The target is an acyl carrier protein from Myxococcia, possibly a single domain of it: MHTDEQIITLFKEAVKEVDTGTKVGDVTMATELSSLGLDSVMTMEVIGVMEEKLNIRFPDEDLATIKRMGDLAGLVRKLS

The starting binder is a nanobody, numbered sequentially along its chain: EVQLVESGGGLVQAGGSLRLSCVASGISSPFPLMAWYRQPPGNERDWVATIFMGIGSAADSVKGRFTVSRDNAKNTLYLQMNSLEPEDTATYYCWDYSNKIWGQGTLVTVSS

Co-folded model of the target and the binder:
Amino acid sequence: MHTDEQIITLFKEAVKEVDTGTKVGDVTMATELSSLGLDSVMTMEVIGVMEEKLNIRFPDEDLATIKRMGDLAGLVRKLS
Amino acid sequence: EVQLVESGGGLVQAGGSLRLSCVASGISSPFPLMAWYRQPPGNERDWVATIFMGIGSAADSVKGRFTVSRDNAKNTLYLQMNSLEPEDTATYYCWDYSNKIWGQGTLVTVSS
């Protein structure tokens, strides 16, 4: 079971692993992922890092509907 | 059967704009990772833009001029092309990474 804060921390750690020079600002459950300054390639890599750390596989159909951090957090809780 | 159908190509003057569409049919859910490629006459297909989870990236040669987007309700991928140049003349294809399928292509011709 993961808290909102734990999921945000994991996401930020994944961003840092993908590109140490990229800094995301404040992130809340309402934050739209498109606002974070990541491009599509970086976003794919971040999702892959999260899958590895959580030992889960996000279904493509669920990923296609995510818009904000809360959507991602809900999916993490559903699969873990 | 999954199919991708591009449309919106045509003849346009340099400096003009076009919006291409790629409609996906035969699908049960939207695809998270799709792309636009183009094939100039007599050349290989080149990457143009990719969208993942609603977040787009574009090749350096078109960055700032082309924007990829999608409408999940319509199962449609878009490419907005602005400030077109003769070098943008090509057949434009959409590509779905999950099913590894191409559309039939739509021709864009940019005249000087």

The site spans the target's helical residues L33, S34, S40, V41, T43, M44, I47, D60, L63 and A64 and its loop residues L38, D39, I66 and K67. The binder's CDR2 loop lays F52, M53 and I55 across this largely nonpolar surface, while its S57 hydrogen-bonds to the target's S40. Binder residues P32 and L33 in CDR1, S98 in CDR3 and N72 in the framework also make contact. All structures and binding changes here are computed, not measured in the lab. Each candidate is built on, and compared with, the best design so far, called the template.

If the binder takes F to V at position 52, I to S at 55, G to R at 56 and S to H at 98, predicted binding drops sharply. The model cannot place this candidate reliably. In the template, F52 rests against the target's S40, T43, M44, I47 and L63, and I55 covers L33, S34, D39 and T43. Shrinking both plausibly strips away nonpolar contact, though no swap can be singled out.

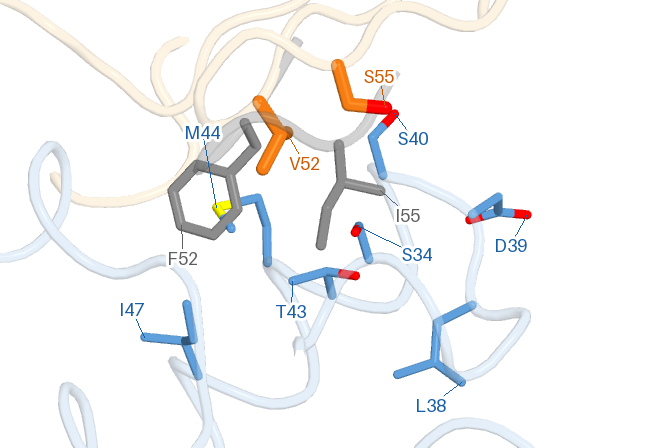
F to V at 52 and I to S at 55 near the target's S40, T43, M44 and I47, with old side chains gray, new ones orange and target residues blue. These views use one predicted model apiece and draw its polar contacts as dashes; only those that persist from model to model count as bonds in the text.

For the candidate with F to W at position 31, F to I at 52, M to E at 53 and S to K at 98, predicted affinity falls steeply. No dependable pose emerges. The binder's M53 normally sits among the target's I47, L63 and I66, an unwelcoming place for a charge, but that is only one possible cause.

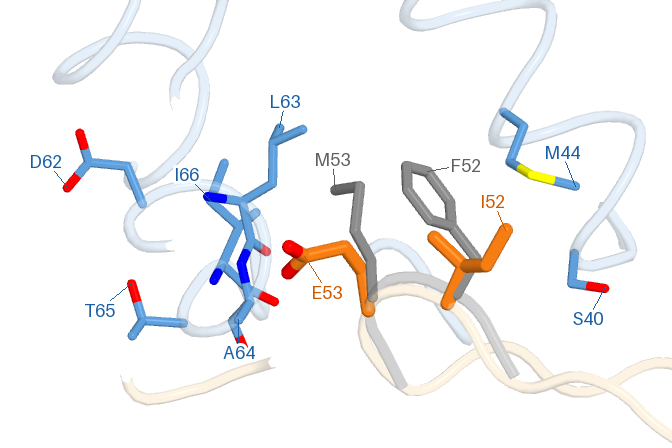
F to I at 52 and M to E at 53, overlaid on the template's pose near the target's M44, L63 and I66.

With G to D at position 54 and I to M at 55, the candidate is predicted to be a stronger binder. G54 has no stable partner, whereas D54 forms a salt bridge with the target's K67. M55 keeps the contacts with the target's L33, S34 and T43 but lets go of D39. The charge pair is an appealing explanation, although neither swap is tested alone. Both pass into the template.

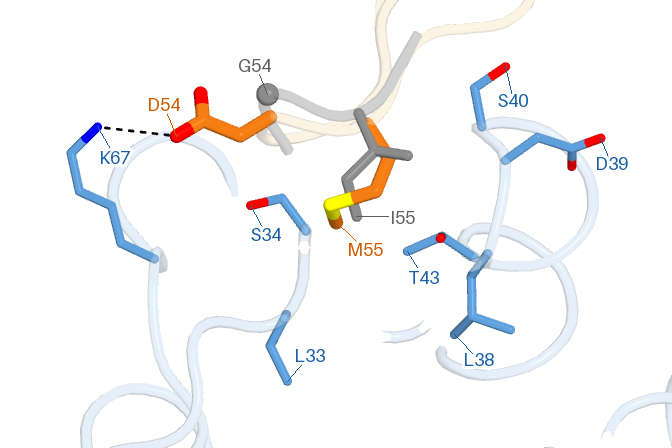
G to D at 54 and I to M at 55 with the target's L33, S34, T43 and K67.

As for F to Y at position 52, the binder is expected to bind far worse. The only addition is a hydroxyl, yet the model no longer settles on a pose. The F52 ring lies against the target's S40, T43, M44 and I47, where there may be neither room nor a suitable partner for that polar group.

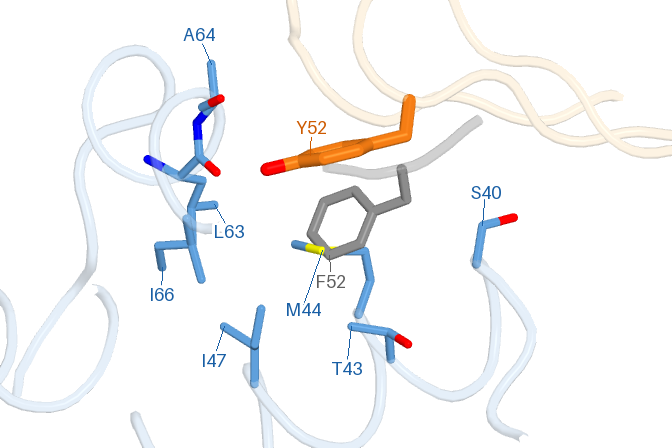
F to Y at 52 among the target's S40, T43, M44 and I47.

If I to V is applied at position 51, modelled binding goes down a long way. Both side chains merely graze the target's S40, so the contacts do not explain the loss. The missing methyl group may help support the binder's own loop.

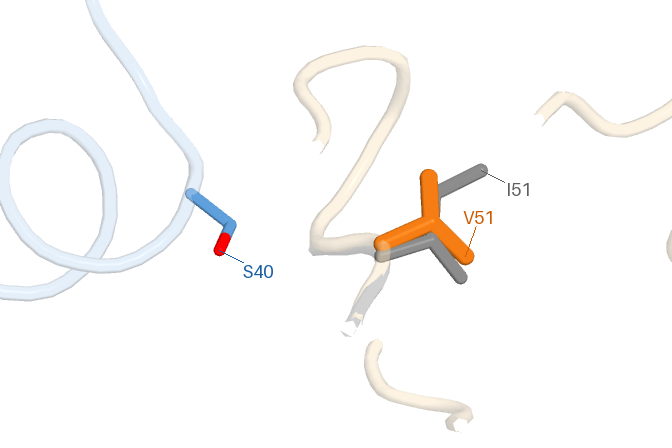
I to V at 51 beside the target's S40.

For M to L at position 53, computed affinity falls far below the template's. The candidate has no trustworthy pose. The slender, flexible M53 reaches the target's I47, L63 and I66, and a shorter, branched leucine may fit less well despite being similarly hydrophobic.

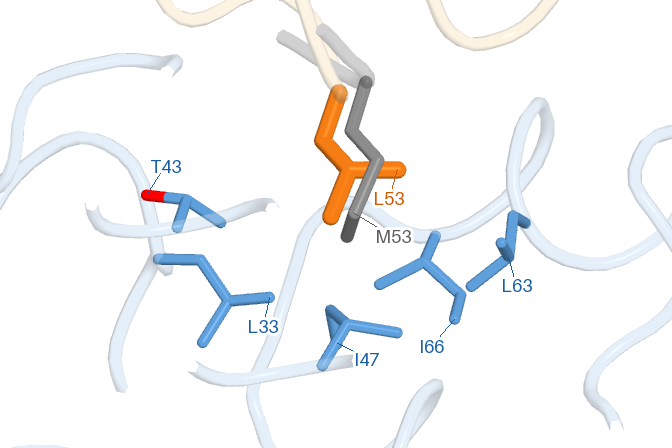
M to L at 53 near the target's I47, L63 and I66.

The candidate with G to I at position 56 and S to R at 98 is predicted to be a much weaker binder. In this template, G56 only brushes the target's D39 and S40, and S98 only brushes D60. Both swaps add bulk, but without a reliable pose their effects cannot be separated.

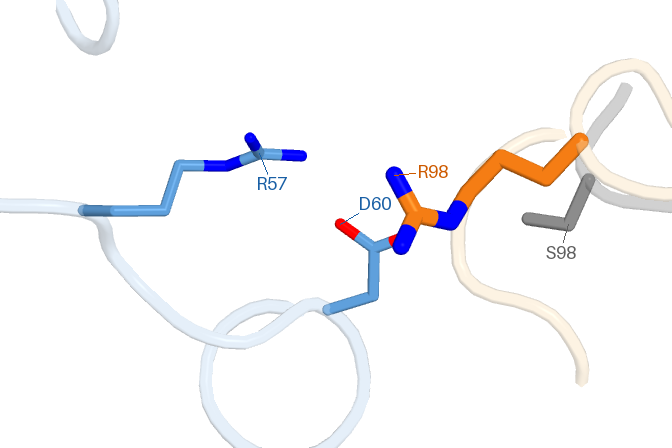
S to R at 98, overlaid on the template's pose near the target's R57 and D60.

As for T to H at position 50, the binder ends up with weaker predicted binding. T50 hardly reaches the target's S40, while H50 hydrogen-bonds to it and leans on M44. The backbone of the binder's S57 also gains a hydrogen bond to S40. These gains leave the decline unexplained, a reminder that added contacts need not improve a design.

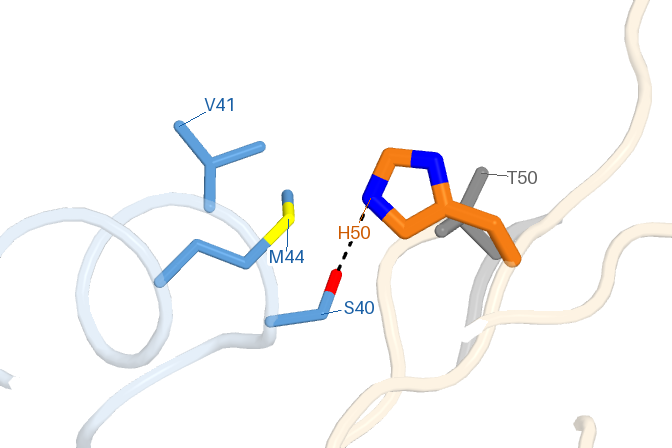
T to H at 50 with the target's S40, V41 and M44.

If T to H at position 50 is paired with S to R at 98, expected binding drops heavily. Small residues at the fringes of the target's S40 and D60 become large ones, and the pose turns uncertain. Since H50 alone costs less, the arginine probably adds to the harm.

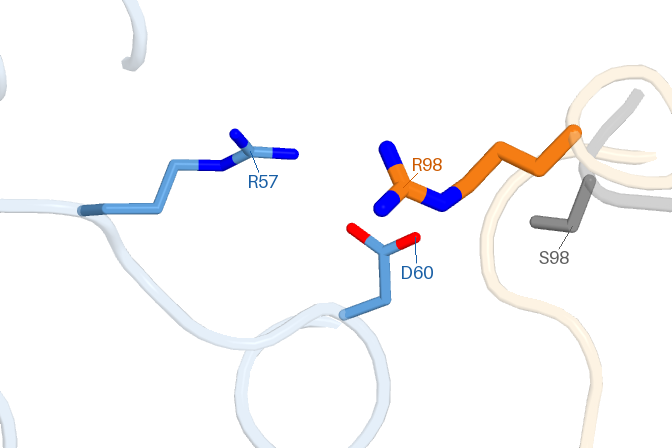
S to R at 98, superimposed on the template's pose beside the target's R57 and D60.

For the candidate with P to V at position 32, T to H at 50, G to I at 56 and N to R at 99, predicted affinity rises. V32 keeps the proline's contacts with the target's D60 and A64 but not L63, and R99, like N99, finds no lasting partner. The gains cluster around the target's S40. H50 touches and hydrogen-bonds to it, I56 bonds to it backbone to backbone, the binder's S57 adds a backbone hydrogen bond, and M55 extends over both D39 and S40. Meanwhile the binder's S29 loses touch with the target's E61.

A closer fit around S40 may be the reason, but no single swap earns the credit. H50 is unfavorable alone in the earlier template, so its neighbors seem to matter. All four swaps are carried forward.

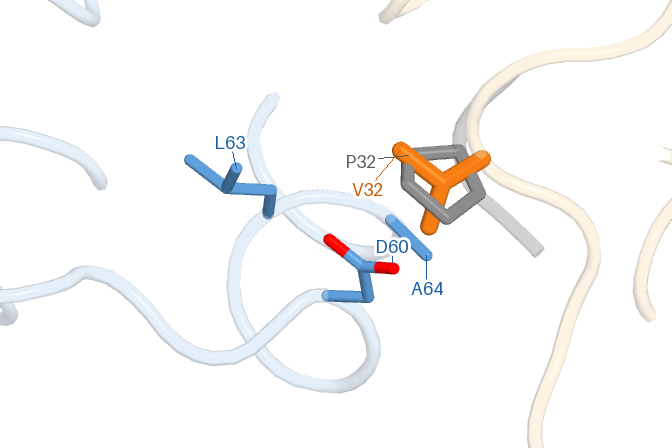
P to V at 32 with the target's D60, L63 and A64.

With M to L at position 53, M to I at 55, I to A at 56 and S to D at 57, the candidate is modelled as a far weaker binder. It cannot be placed with confidence. The swaps disturb both the nonpolar contacts and the residues bonded to the target's S40. Aspartate cannot donate a hydrogen bond as serine's hydroxyl does, and it may also be repelled by the target's nearby D39.

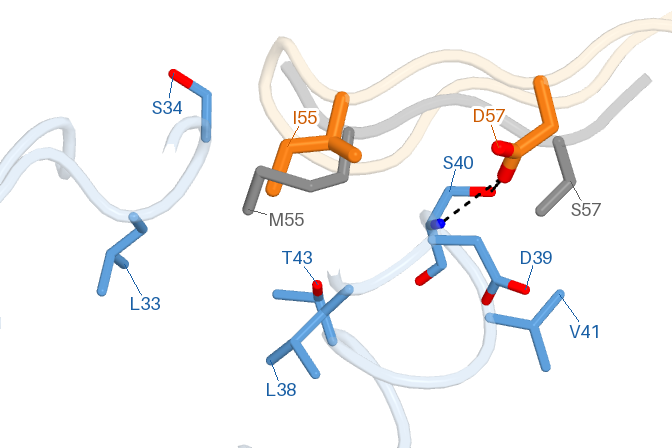
M to I at 55 and S to D at 57 near the target's L33, D39, S40 and T43.

As for S to R at position 98 by itself, predicted binding ends up much worse. In this template S98 hydrogen-bonds to the target's D60. R98 forms a salt bridge with D60 and bonds to the target's F58 backbone, but it also comes close to the target's positively charged R57, and the binder's F52 loses contact with L63. Repulsion or crowding may outweigh the new bonds.

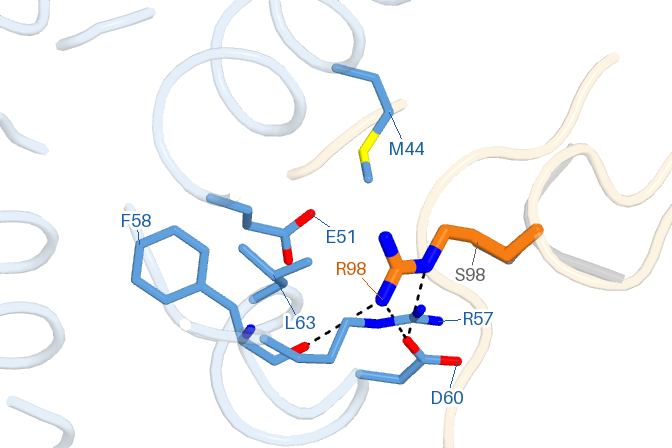
S to R at 98 near the target's R57, F58 and D60, with the template laid onto the candidate's pose.

If L to D is applied at the binder's position 33, computed binding goes up. L33 rests on the target's M44, whereas D33 scarcely meets it, and H50 now leans on M44 instead. The shorter side chain may make room for the histidine, and the contacts show no role for its charge. F52 loses L63 here too, so that loss is not necessarily harmful. D33 joins the template.

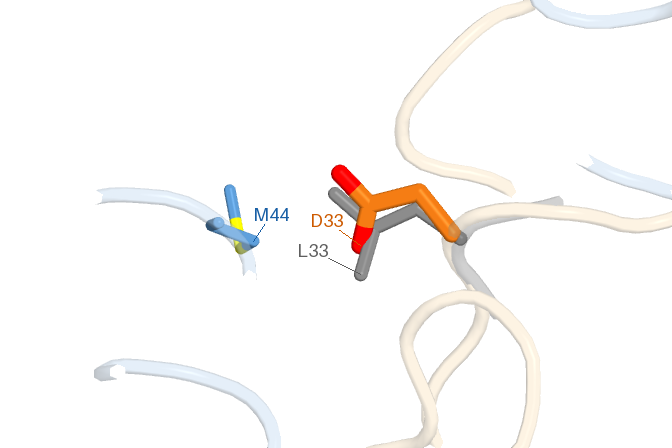
L to D at 33 beside the target's M44.

For the candidate with D to E at position 33, F to Y at 52, S to M at 57 and S to I at 98, predicted affinity falls sharply. No credible pose is found. The swaps remove the hydroxyls that bond to the target's S40 and D60, and they include the tyrosine that already fares badly alone.

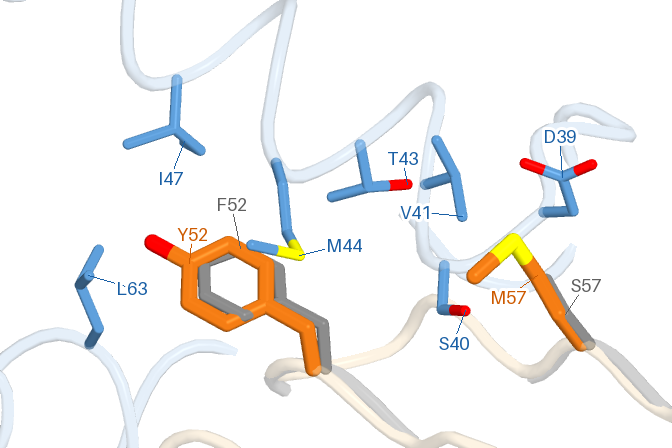
F to Y at 52 and S to M at 57, overlaid on the template's pose near the target's S40, T43 and M44.

The candidate with H to Y at position 50, D to Q at 54, S to G at 57 and S to A at 98 is expected to be a much weaker binder. Its placement is uncertain. It gives up the charge that pairs with the target's K67 and replaces the side chains bonded to S40 and D60, so the loss could be shared among several polar contacts.

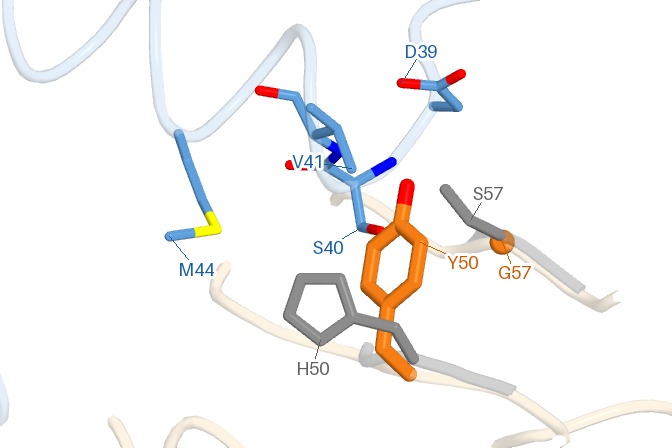
H to Y at 50 and S to G at 57, overlaid on the template's pose near the target's S40 and M44.

As for M to L at position 53 in the current template, the binder is again predicted to bind worse, though less drastically. This time there is a pose to inspect. L53 touches the target's L63 but misses I47 and I66, which supports the idea that methionine's reach matters.

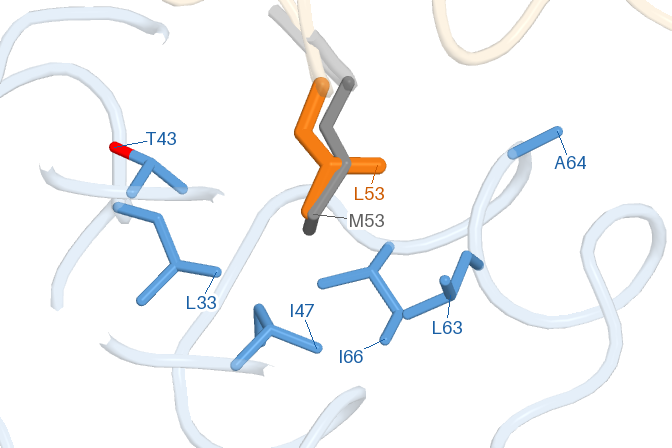
M to L at 53 with the target's I47, L63 and I66.

If the binder takes D to N at position 33, F to T at 52, D to T at 54 and M to E at 55, modelled binding drops steeply. The model finds no convincing arrangement. The central ring and the salt bridge to the target's K67 are both gone, and a negative charge replaces a methionine lying against the target's acidic D39. Any of these could contribute.

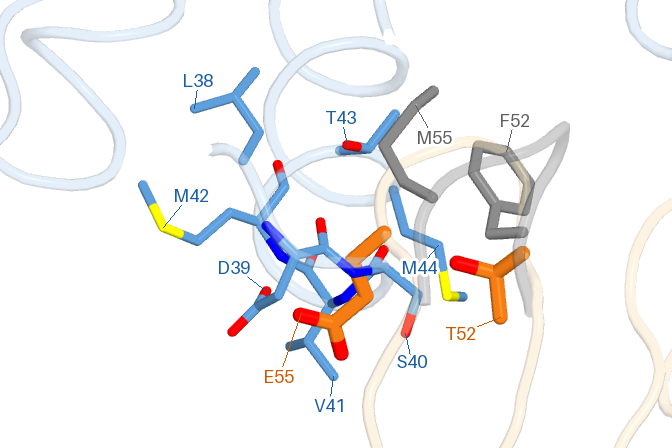
F to T at 52 and M to E at 55, overlaid on the template's pose near the target's D39, S40, T43 and M44.

For A to Y at position 58 with S to R at 98, predicted affinity falls. Neither A58 nor Y58 engages the target consistently. R98 trades serine's hydrogen bond for salt bridges with the target's E51 and D60 and a bond to its F58 backbone, yet again sits near its R57. The binder's H50 gains contact with V41 and a backbone bond to S40, but M55 leaves the target's L33, I56 loses its bond to S40, and framework R70 loses its bond to A64. The arginine may be unsettling the wider interface.

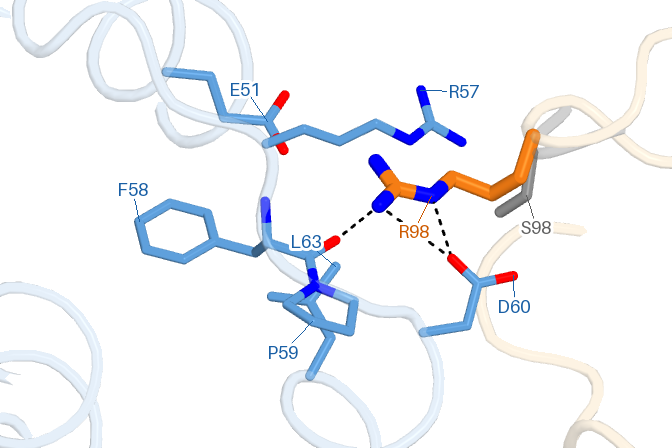
S to R at 98 near the target's E51, R57 and D60, with the template laid onto the candidate's pose.

With P to D at position 30, F to Y at 52, I to L at 56 and S to T at 98, the candidate is predicted to be a far weaker binder. It has no reliable pose. The swaps replace P30, which lies against the target's A64, and alter the residues bonded to S40 and D60, although Y52 alone might account for the decline.

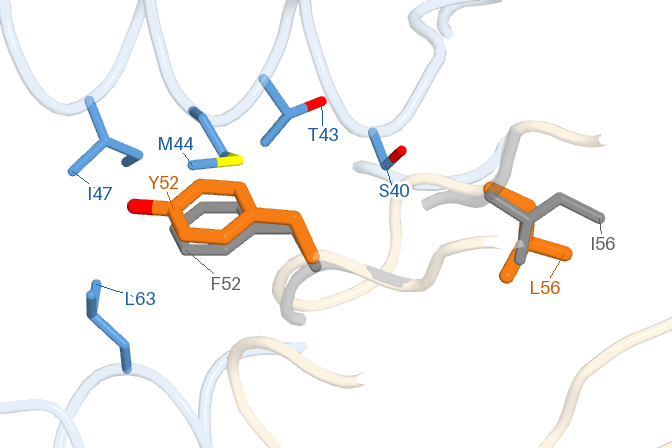
F to Y at 52 and I to L at 56, overlaid on the template's pose near the target's S40, M44 and I47.

The best design overall carries V32, D33, H50, D54, M55, I56 and R99. It has a confidently modelled interface and is predicted to bind far better than the starting nanobody: EVQLVESGGGLVQAGGSLRLSCVASGISSPFVDMAWYRQPPGNERDWVAHIFMDMISAADSVKGRFTVSRDNAKNTLYLQMNSLEPEDTATYYCWDYSRKIWGQGTLVTVSS

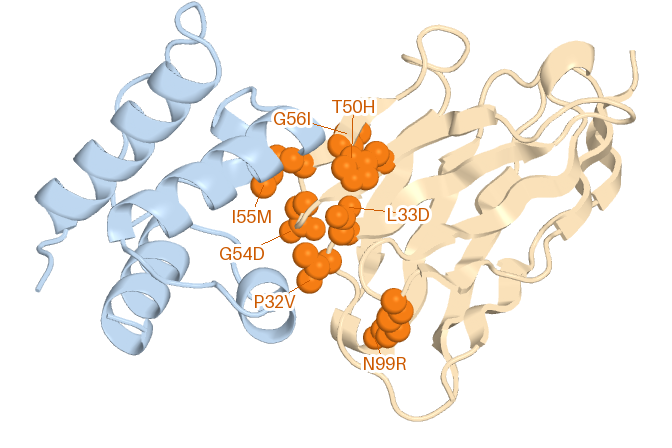
The final complex, with the target pale blue, the binder pale orange and side chains that differ from the start as orange spheres.

Against this target, the predictions favor a precisely shaped nonpolar core. The binder's F52 covers the target's T43, M44 and I47, its M53 reaches I47, L63 and I66, and its M55 spans L33, S34, D39, S40 and T43. The binder's P30 and V32 add contact around the target's A64.

Around that core, the predictions favor hydrogen bonds to the target's S40 from H50, S57 and the backbone of I56, with a short side chain such as aspartate at binder position 33. They also favor an acid at 54 facing the target's K67 and a small serine at 98 facing D60, while framework residues R70 and N72 bond to the backbone of A64. Of the retained swaps, only D33 shows a predicted gain by itself, so the others are best kept in their tested combinations.

The predictions argue against tyrosine at 52, leucine at 53 and valine at 51, conservative as those swaps look. They also disfavor arginine at 98, where an inviting salt bridge comes with a like charge close by.